User: How can a small protein grip a surface that combines an exposed strand, small hydrophobic patches and several arginines? The target is a JAB domain-containing protein from Hyphomicrobiales, and the design is a 94-residue minibinder.

Target: MWLVLGLRSRGQGRRESGAFLLGKWNGSTGRVKRVVFYDDLDPNAYQHGIITFHGHGLAALWAICRNTGLEVLADCHTHGNQNTGQSVTDQRNPMIPEVGHVALIFPHFAHMAPWTARGVGVHQYLGSFRWCRHDKDGLSDRIRLLLW

Starting binder: MKKEAREALKALVKEQAAKGNKVKEISVTSEVEDGKIYVTPSVKFVDKDGNSVSEYGVQEVEGDASPDAKPKTTETYDVAGKTLAEVLALLAAL

Predicted starting complex, target first:
């Protein structure tokens, strides 16, 4: 609920928005404890109609992680239509280029039911521009949100 | 398809077969972006009941796009009835 409503609000119905999901791993499942929206780290993140991040935004993210003891479990961003597959650009530019990192793609600029992950694309980075898109219980097996 | 992508997908197919999953589909998507061709071979897996499990892709850069290159093409091979050996042979040929 909180994540979807935040992505929707920041997208303003006309642009992509995004967030980092911070928390702790419990085995292979990440429990999200904090959502950090891209524009809270870098006010210019949406400046050119695409999501971009500058070095100071990442430094701010890492400072939050150090101060809280939380890890980056996933990133997410929105697409303007029902297609939650990765573009070429998404595949070439993992937000966090570490093996195992999860990227979530929300449809319709997050204009969706805020209580469900239905329709969310679940992608996992495997290194060397290899990605796995998970179906069936893929999101709940990897990322658990208390305040979905 | 480059040797690294082929070997990665073959290894993955063997791993998934050991878990009881089957390959439903192999596809190769070619897409032009910023004057370059990107090629993504991928393999889609199903469980023993036919339910979708995952799809793995390995994106490669093929080089500069020719002026008449299509913006996006996908070639799909339905392999749902094929043996593991037939799937591996197809990957070796692509």
């Amino acid at each position: 609920m909180w994540l979807v409503l935040g992505l929707r609000s920041r997208g303003q119905g006309r642009r992509e928005s995004g967030a980092f999901l911070l928390g702790k791993w419990n085995g292979s499942t990440g429990r999200v404890k904090r959502v950090v929206f891209y524009d809270d780290l870098d006010p210019n993140a949406y400046q050119h109609g695409i999501i971009t991040f500058h070095g100071h935004g990442l430094a701010a993210l890492w400072a939050i992680c150090r101060n809280t003891g939380l890890e980056v479990l996933a990133d997410c961003h929105t697409h303007g239509n029902q297609n939650t597959g990765q573009s070429v650009t998404d595949q070439r530019n993992p937000m966090i280029p570490e093996v195992g990192h999860v990227a979530l793609i929300f449809p319709h600029f997050a204009h969706m039911a805020p209580w469900t992950a239905r329709g969310v694309g679940v992608h996992q980075y495997l290194g060397s521009f290899r990605w796995c898109r998970h179906d069936k219980d893929g999101l709940s097996d990897r990322i658990r949100l208390l305040l979905w | 398809m480059k040797k690294e992508a082929r070997e990665a997908l073959k290894a993955l197919v063997k791993e998934q077969a050991a878990k009881g999953n089957k390959v439903k589909e192999i596809s190769v998507t070619s897409e032009v972006e910023d004057g370059k061709i990107y090629v993504t071979p991928s393999v889609k897996f199903v469980d023993k009941d036919g339910n979708s499990v995952s799809e793995y892709g390995v994106q490669e850069v093929e080089g500069d796009a020719s002026p008449d290159a299509k913006p996006k093409t996908t070639e799909t091979y339905d392999v749902a009835g094929k043996t593991l050996a037939e799937v591996l042979a197809l990957l070796a040929a692509l």

Reply: The binder starts with its third strand hydrogen-bonded to the target's backbone at W131, R133 and D135, while its E31, E33 and Y38 gather around V88 on a target helix. All structures and outcomes here are computed predictions, with no assay behind them.

User: What does I37→T/V58→I do?

Reply: The modelled interaction gets stronger, and this variant becomes the parent sequence. Binder position 37 has no lasting target contact either way. In a binder loop, I58 rests against target R130 as valine does, and neighboring Q59 gains packing against target Q91. The larger side chain may fit more snugly, but neither mutation can be credited alone.

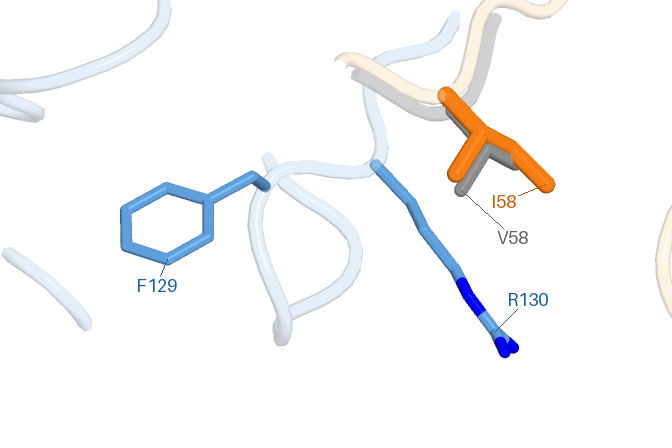
V58→I is shown with the old side chain gray, the new one orange, and target F129 and R130 blue. Throughout, dashed lines are the polar contacts of just the one model drawn; the text counts only contacts that most of the models share.

User: And E15→M, in the binder's first helix?

Reply: Predicted binding is much weaker, so the parent sequence stays. E15 has no stable target partner in this pose, yet with methionine the binder cannot be placed reliably. The contacts do not explain why.

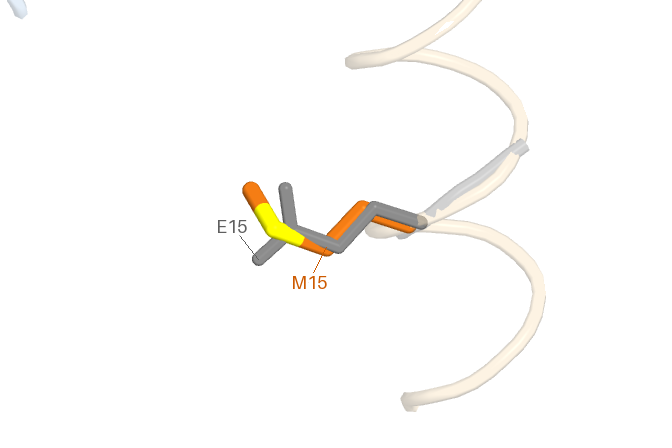
E15→M is overlaid on the parent's pose, with no target residue close enough to draw.

User: What about G57→V?

Reply: Predicted binding is about the same, and glycine stays. Valine preserves this third-strand position's backbone hydrogen bond to target W131 and adds packing against it, but binder Q59 loses its packing with target Q91. The two effects may cancel.

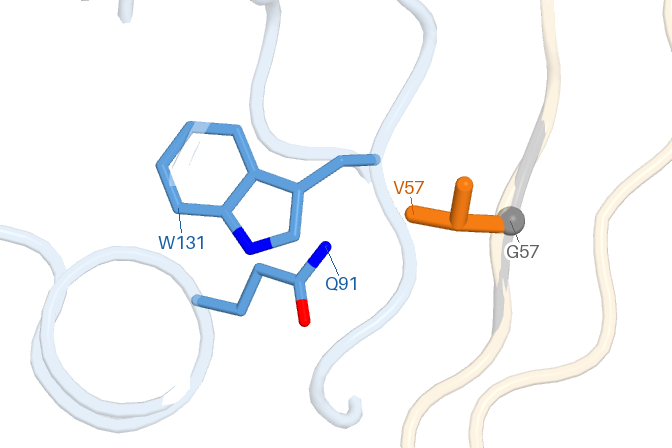
G57→V appears with target Q91 and W131.

User: How does E55→D fare on that strand?

Reply: It is inferior by the score and is dropped. Both residues bond to the backbone of target R133, but the packing of binder Q59 against target Q91 disappears. Since charge is conserved, glutamate's extra reach may matter.

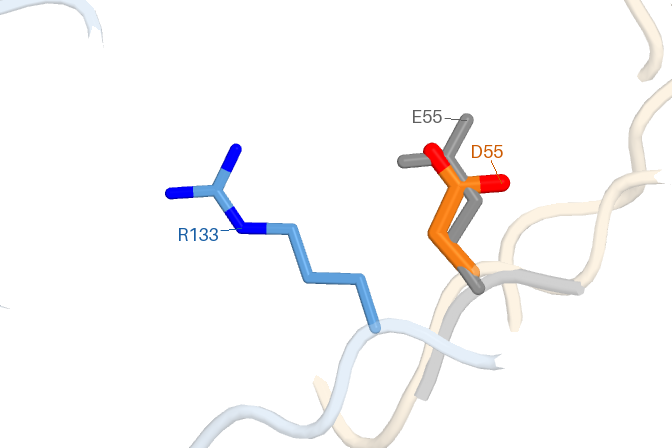
E55→D is drawn beside target R133.

User: And E55→K?

Reply: The modelled interaction gets far weaker, so E55 remains. Where glutamate pairs with the backbone of target R133, lysine leaves no dependable binding arrangement. A positive charge plausibly suits this arginine-bearing strand poorly, and the two substitutions together suggest a preference for a long acidic side chain.

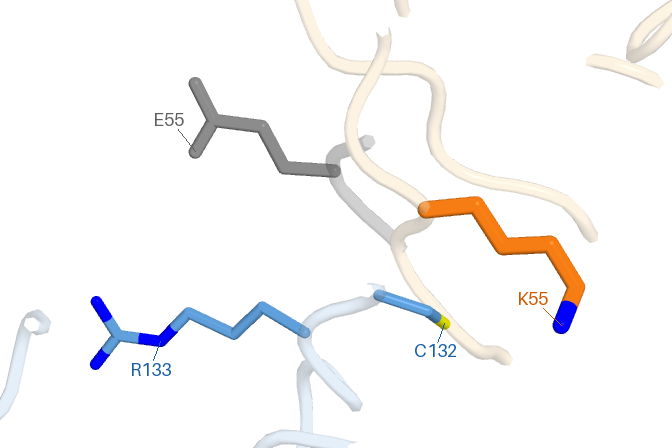
E55→K is shown with target C132 and R133.

User: What happens next door with S54→N?

Reply: The variant is level by the score and is not kept. Serine only grazes target residues C132 through D135. Asparagine settles against C132, while binder Q59 loses its packing with target Q91, perhaps an even trade.

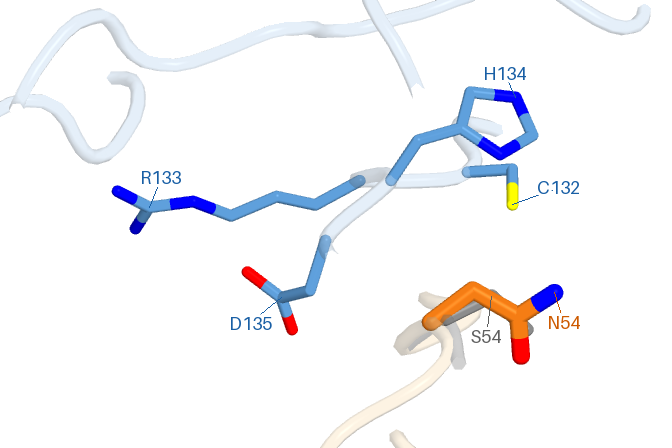
S54→N appears alongside target C132, R133, H134 and D135.

User: What about Y38→E, in the second strand?

Reply: Predicted binding is far weaker, and tyrosine stays. Y38 lies against target V88 and R92, whereas the glutamate variant has no trustworthy pose. The ring probably supplies a broad packing surface that a carboxylate cannot replace, even beside an arginine.

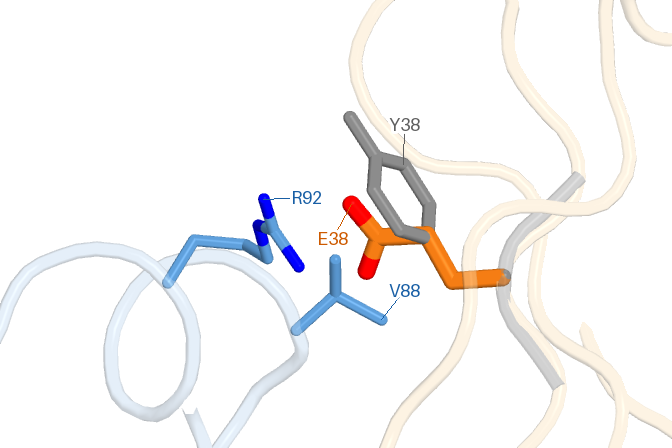
Y38→E is overlaid on the parent's pose near target V88 and R92.

User: And E33→F, in the first strand?

Reply: The modelled interaction gets weaker, so the mutation is discarded. Both side chains touch target V88, and phenylalanine gains no new partner. The contacts leave the loss unexplained, though the position may prefer a polar group.

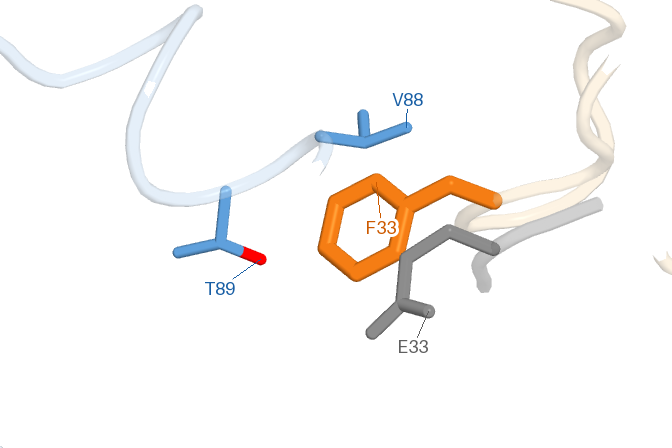
E33→F is drawn with target V88 and T89.

User: What comes of K24→T?

Reply: Predicted binding is much stronger, making this the parent sequence. Neither residue at this first-strand position holds a target contact, but the binder's pose shifts. Its E15 and D47 gain salt bridges to target R130 and R142 respectively, and its S52 gains a backbone hydrogen bond to target D135.

In exchange, binder V53 and E55 lose their backbone bonds to target D135 and R133, and binder Y56 leaves target L126. The benefit appears indirect, arising from realigned strands and new charge pairs. Why threonine prompts the shift is unclear.

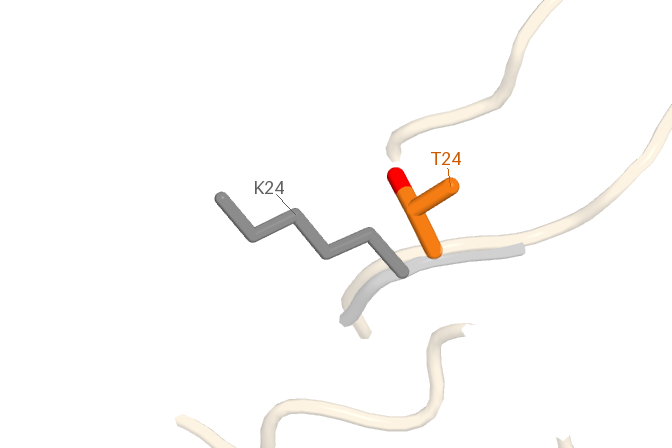
K24→T is shown with no target residue near enough to draw.

User: How does E33→D compare?

Reply: Predicted binding is essentially unchanged, and E33 is retained. In the shifted pose, glutamate touches target V88 and hydrogen-bonds to T89. Aspartate keeps only the V88 contact, suggesting that the hydrogen bond contributes little.

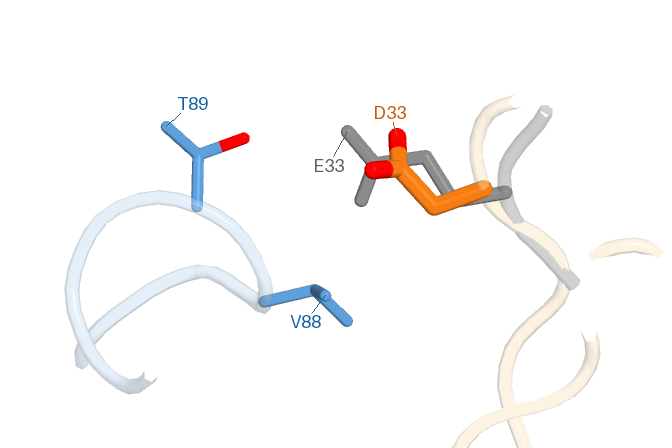
E33→D appears beside target V88 and T89.

User: And E62→L, in a loop?

Reply: It is far inferior by the score and is not carried forward. E62 has no persistent target contact, yet leucine leaves the binder's placement uncertain. Losing negative charge against an arginine-rich site might matter, but no contact accounts for the result.

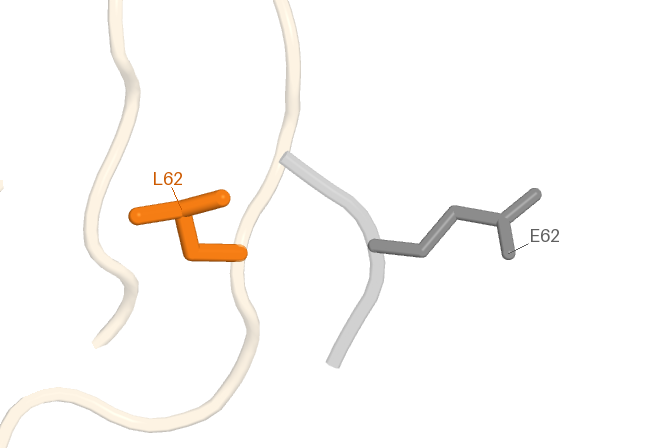
E62→L is overlaid on the parent's pose, with no target residue in drawing range.

User: What does S52→E do?

Reply: The modelled interaction holds about steady, and serine stays. The backbone bond to target D135 survives. Glutamate brings a like charge near that aspartate, while binder S54 gains a hydrogen bond to it, possibly offsetting the repulsion.

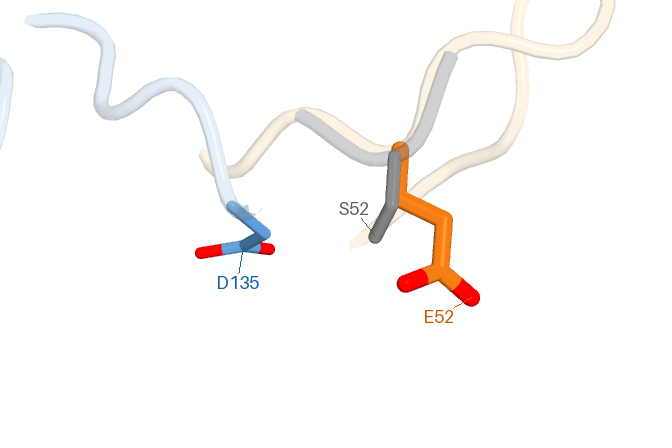
S52→E is shown next to target D135.

User: What about L12→I/E15→L?

Reply: Predicted binding is much weaker, and neither mutation is kept. In the parent's first helix, L12 brushes target R130 and E15 forms a salt bridge with it. The variant has no reliable pose. Replacing the acid with a hydrophobic residue echoes E15→M, but the change at position 12 could also contribute.

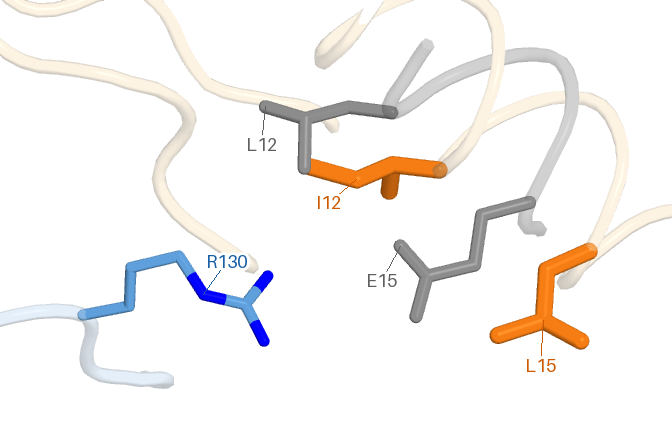
L12→I/E15→L is drawn with target R130.

User: And Y56→R?

Reply: The modelled interaction gets far weaker, so Y56 remains. This third-strand tyrosine hydrogen-bonds to target Q86 and H123, nestles against Q91, W131 and C132, and pairs with the W131 backbone. With arginine, no convincing complex emerges. It likely cannot reproduce the fit of a flat ring with a polar tip, and it adds positive charge near target arginines.

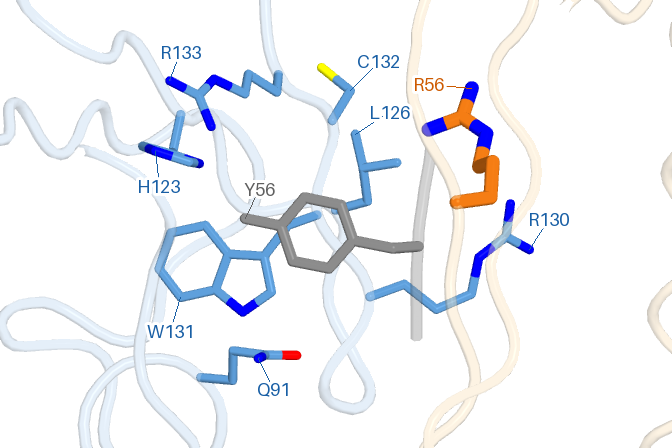
Y56→R is overlaid on the parent's pose among target residues including Q91, H123, W131 and C132.

User: How does V53→H fare?

Reply: It is superior by the score and becomes the parent sequence. Valine leans on target R142, whereas histidine lies against target C132 and H134 and hydrogen-bonds to H134. A ring that both packs and bonds seems to outweigh the lost salt bridge between binder D47 and target R142.

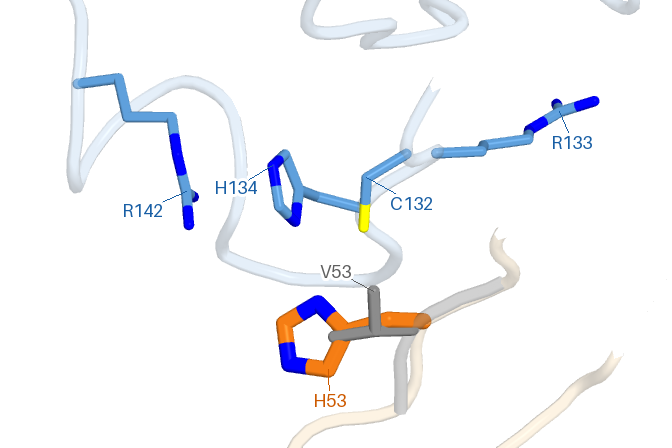
V53→H appears with target C132, R133, H134 and R142.

User: What about T40→S, in the second strand?

Reply: Predicted binding is weaker, so threonine stays. T40 only skims target Q91, while serine hydrogen-bonds to it. Binder Y38 also gains a hydrogen bond to target R92, and binder I58 a backbone bond to target F129. However, binder E60 loses its salt bridge to R92, which may be worth more than the added bonds.

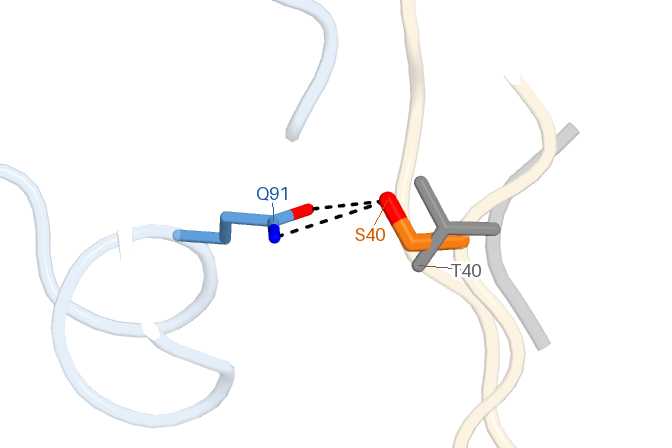
T40→S is shown beside target Q91.

User: And E15→D?

Reply: The two are comparable by the score, and E15 is kept. The shorter aspartate loses the salt bridge to target R130 and finds no other steady partner. Given the methionine and leucine variants, acidic or polar character here may matter more than the bridge itself.

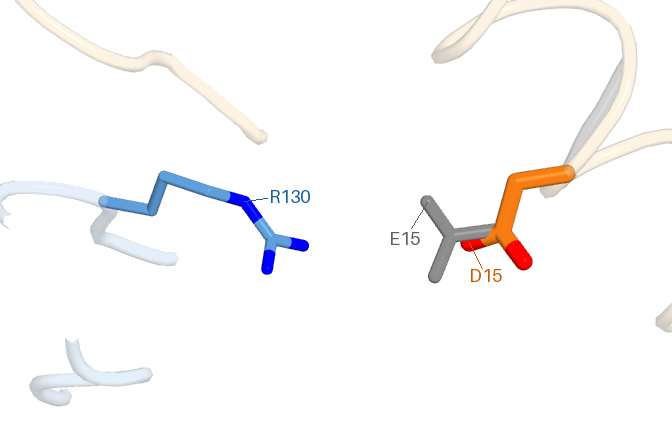
E15→D is drawn with target R130.

User: Which design is best overall, and what does this target want?

Reply: The best carries K24→T/I37→T/V53→H/V58→I. Its predicted binding is far stronger than the starting design's, and its interface is modelled with confidence.

Final binder: MKKEAREALKALVKEQAAKGNKVTEISVTSEVEDGKTYVTPSVKFVDKDGNSHSEYGIQEVEGDASPDAKPKTTETYDVAGKTLAEVLALLAAL

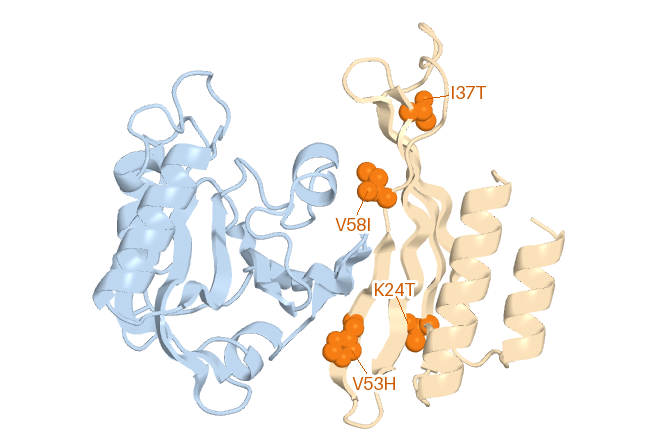
The final complex shows the target in pale blue and the binder in pale orange, with mutated side chains as orange spheres.

The predictions favor a binder strand whose positions 52, 54 and 56 pair with the target's backbone at D135, R133 and W131. On that strand, they favor histidine at 53 and tyrosine at 56, rings that both pack and hydrogen-bond, and glutamate at 55, which reaches target R130 in the final pose. Binder Y38 and I58 provide aromatic and aliphatic cover for target V88 and R92, while binder E60 pairs with R92. Threonine at 24 appears to help indirectly.

They also favor keeping acids at binder positions 15, 33 and 62 over the hydrophobic replacements tried. They disfavor shortening E55, placing positive charge at 55 or 56, and exchanging Y38 for an acid. An added contact is best judged by what the rest of the interface gives up for it.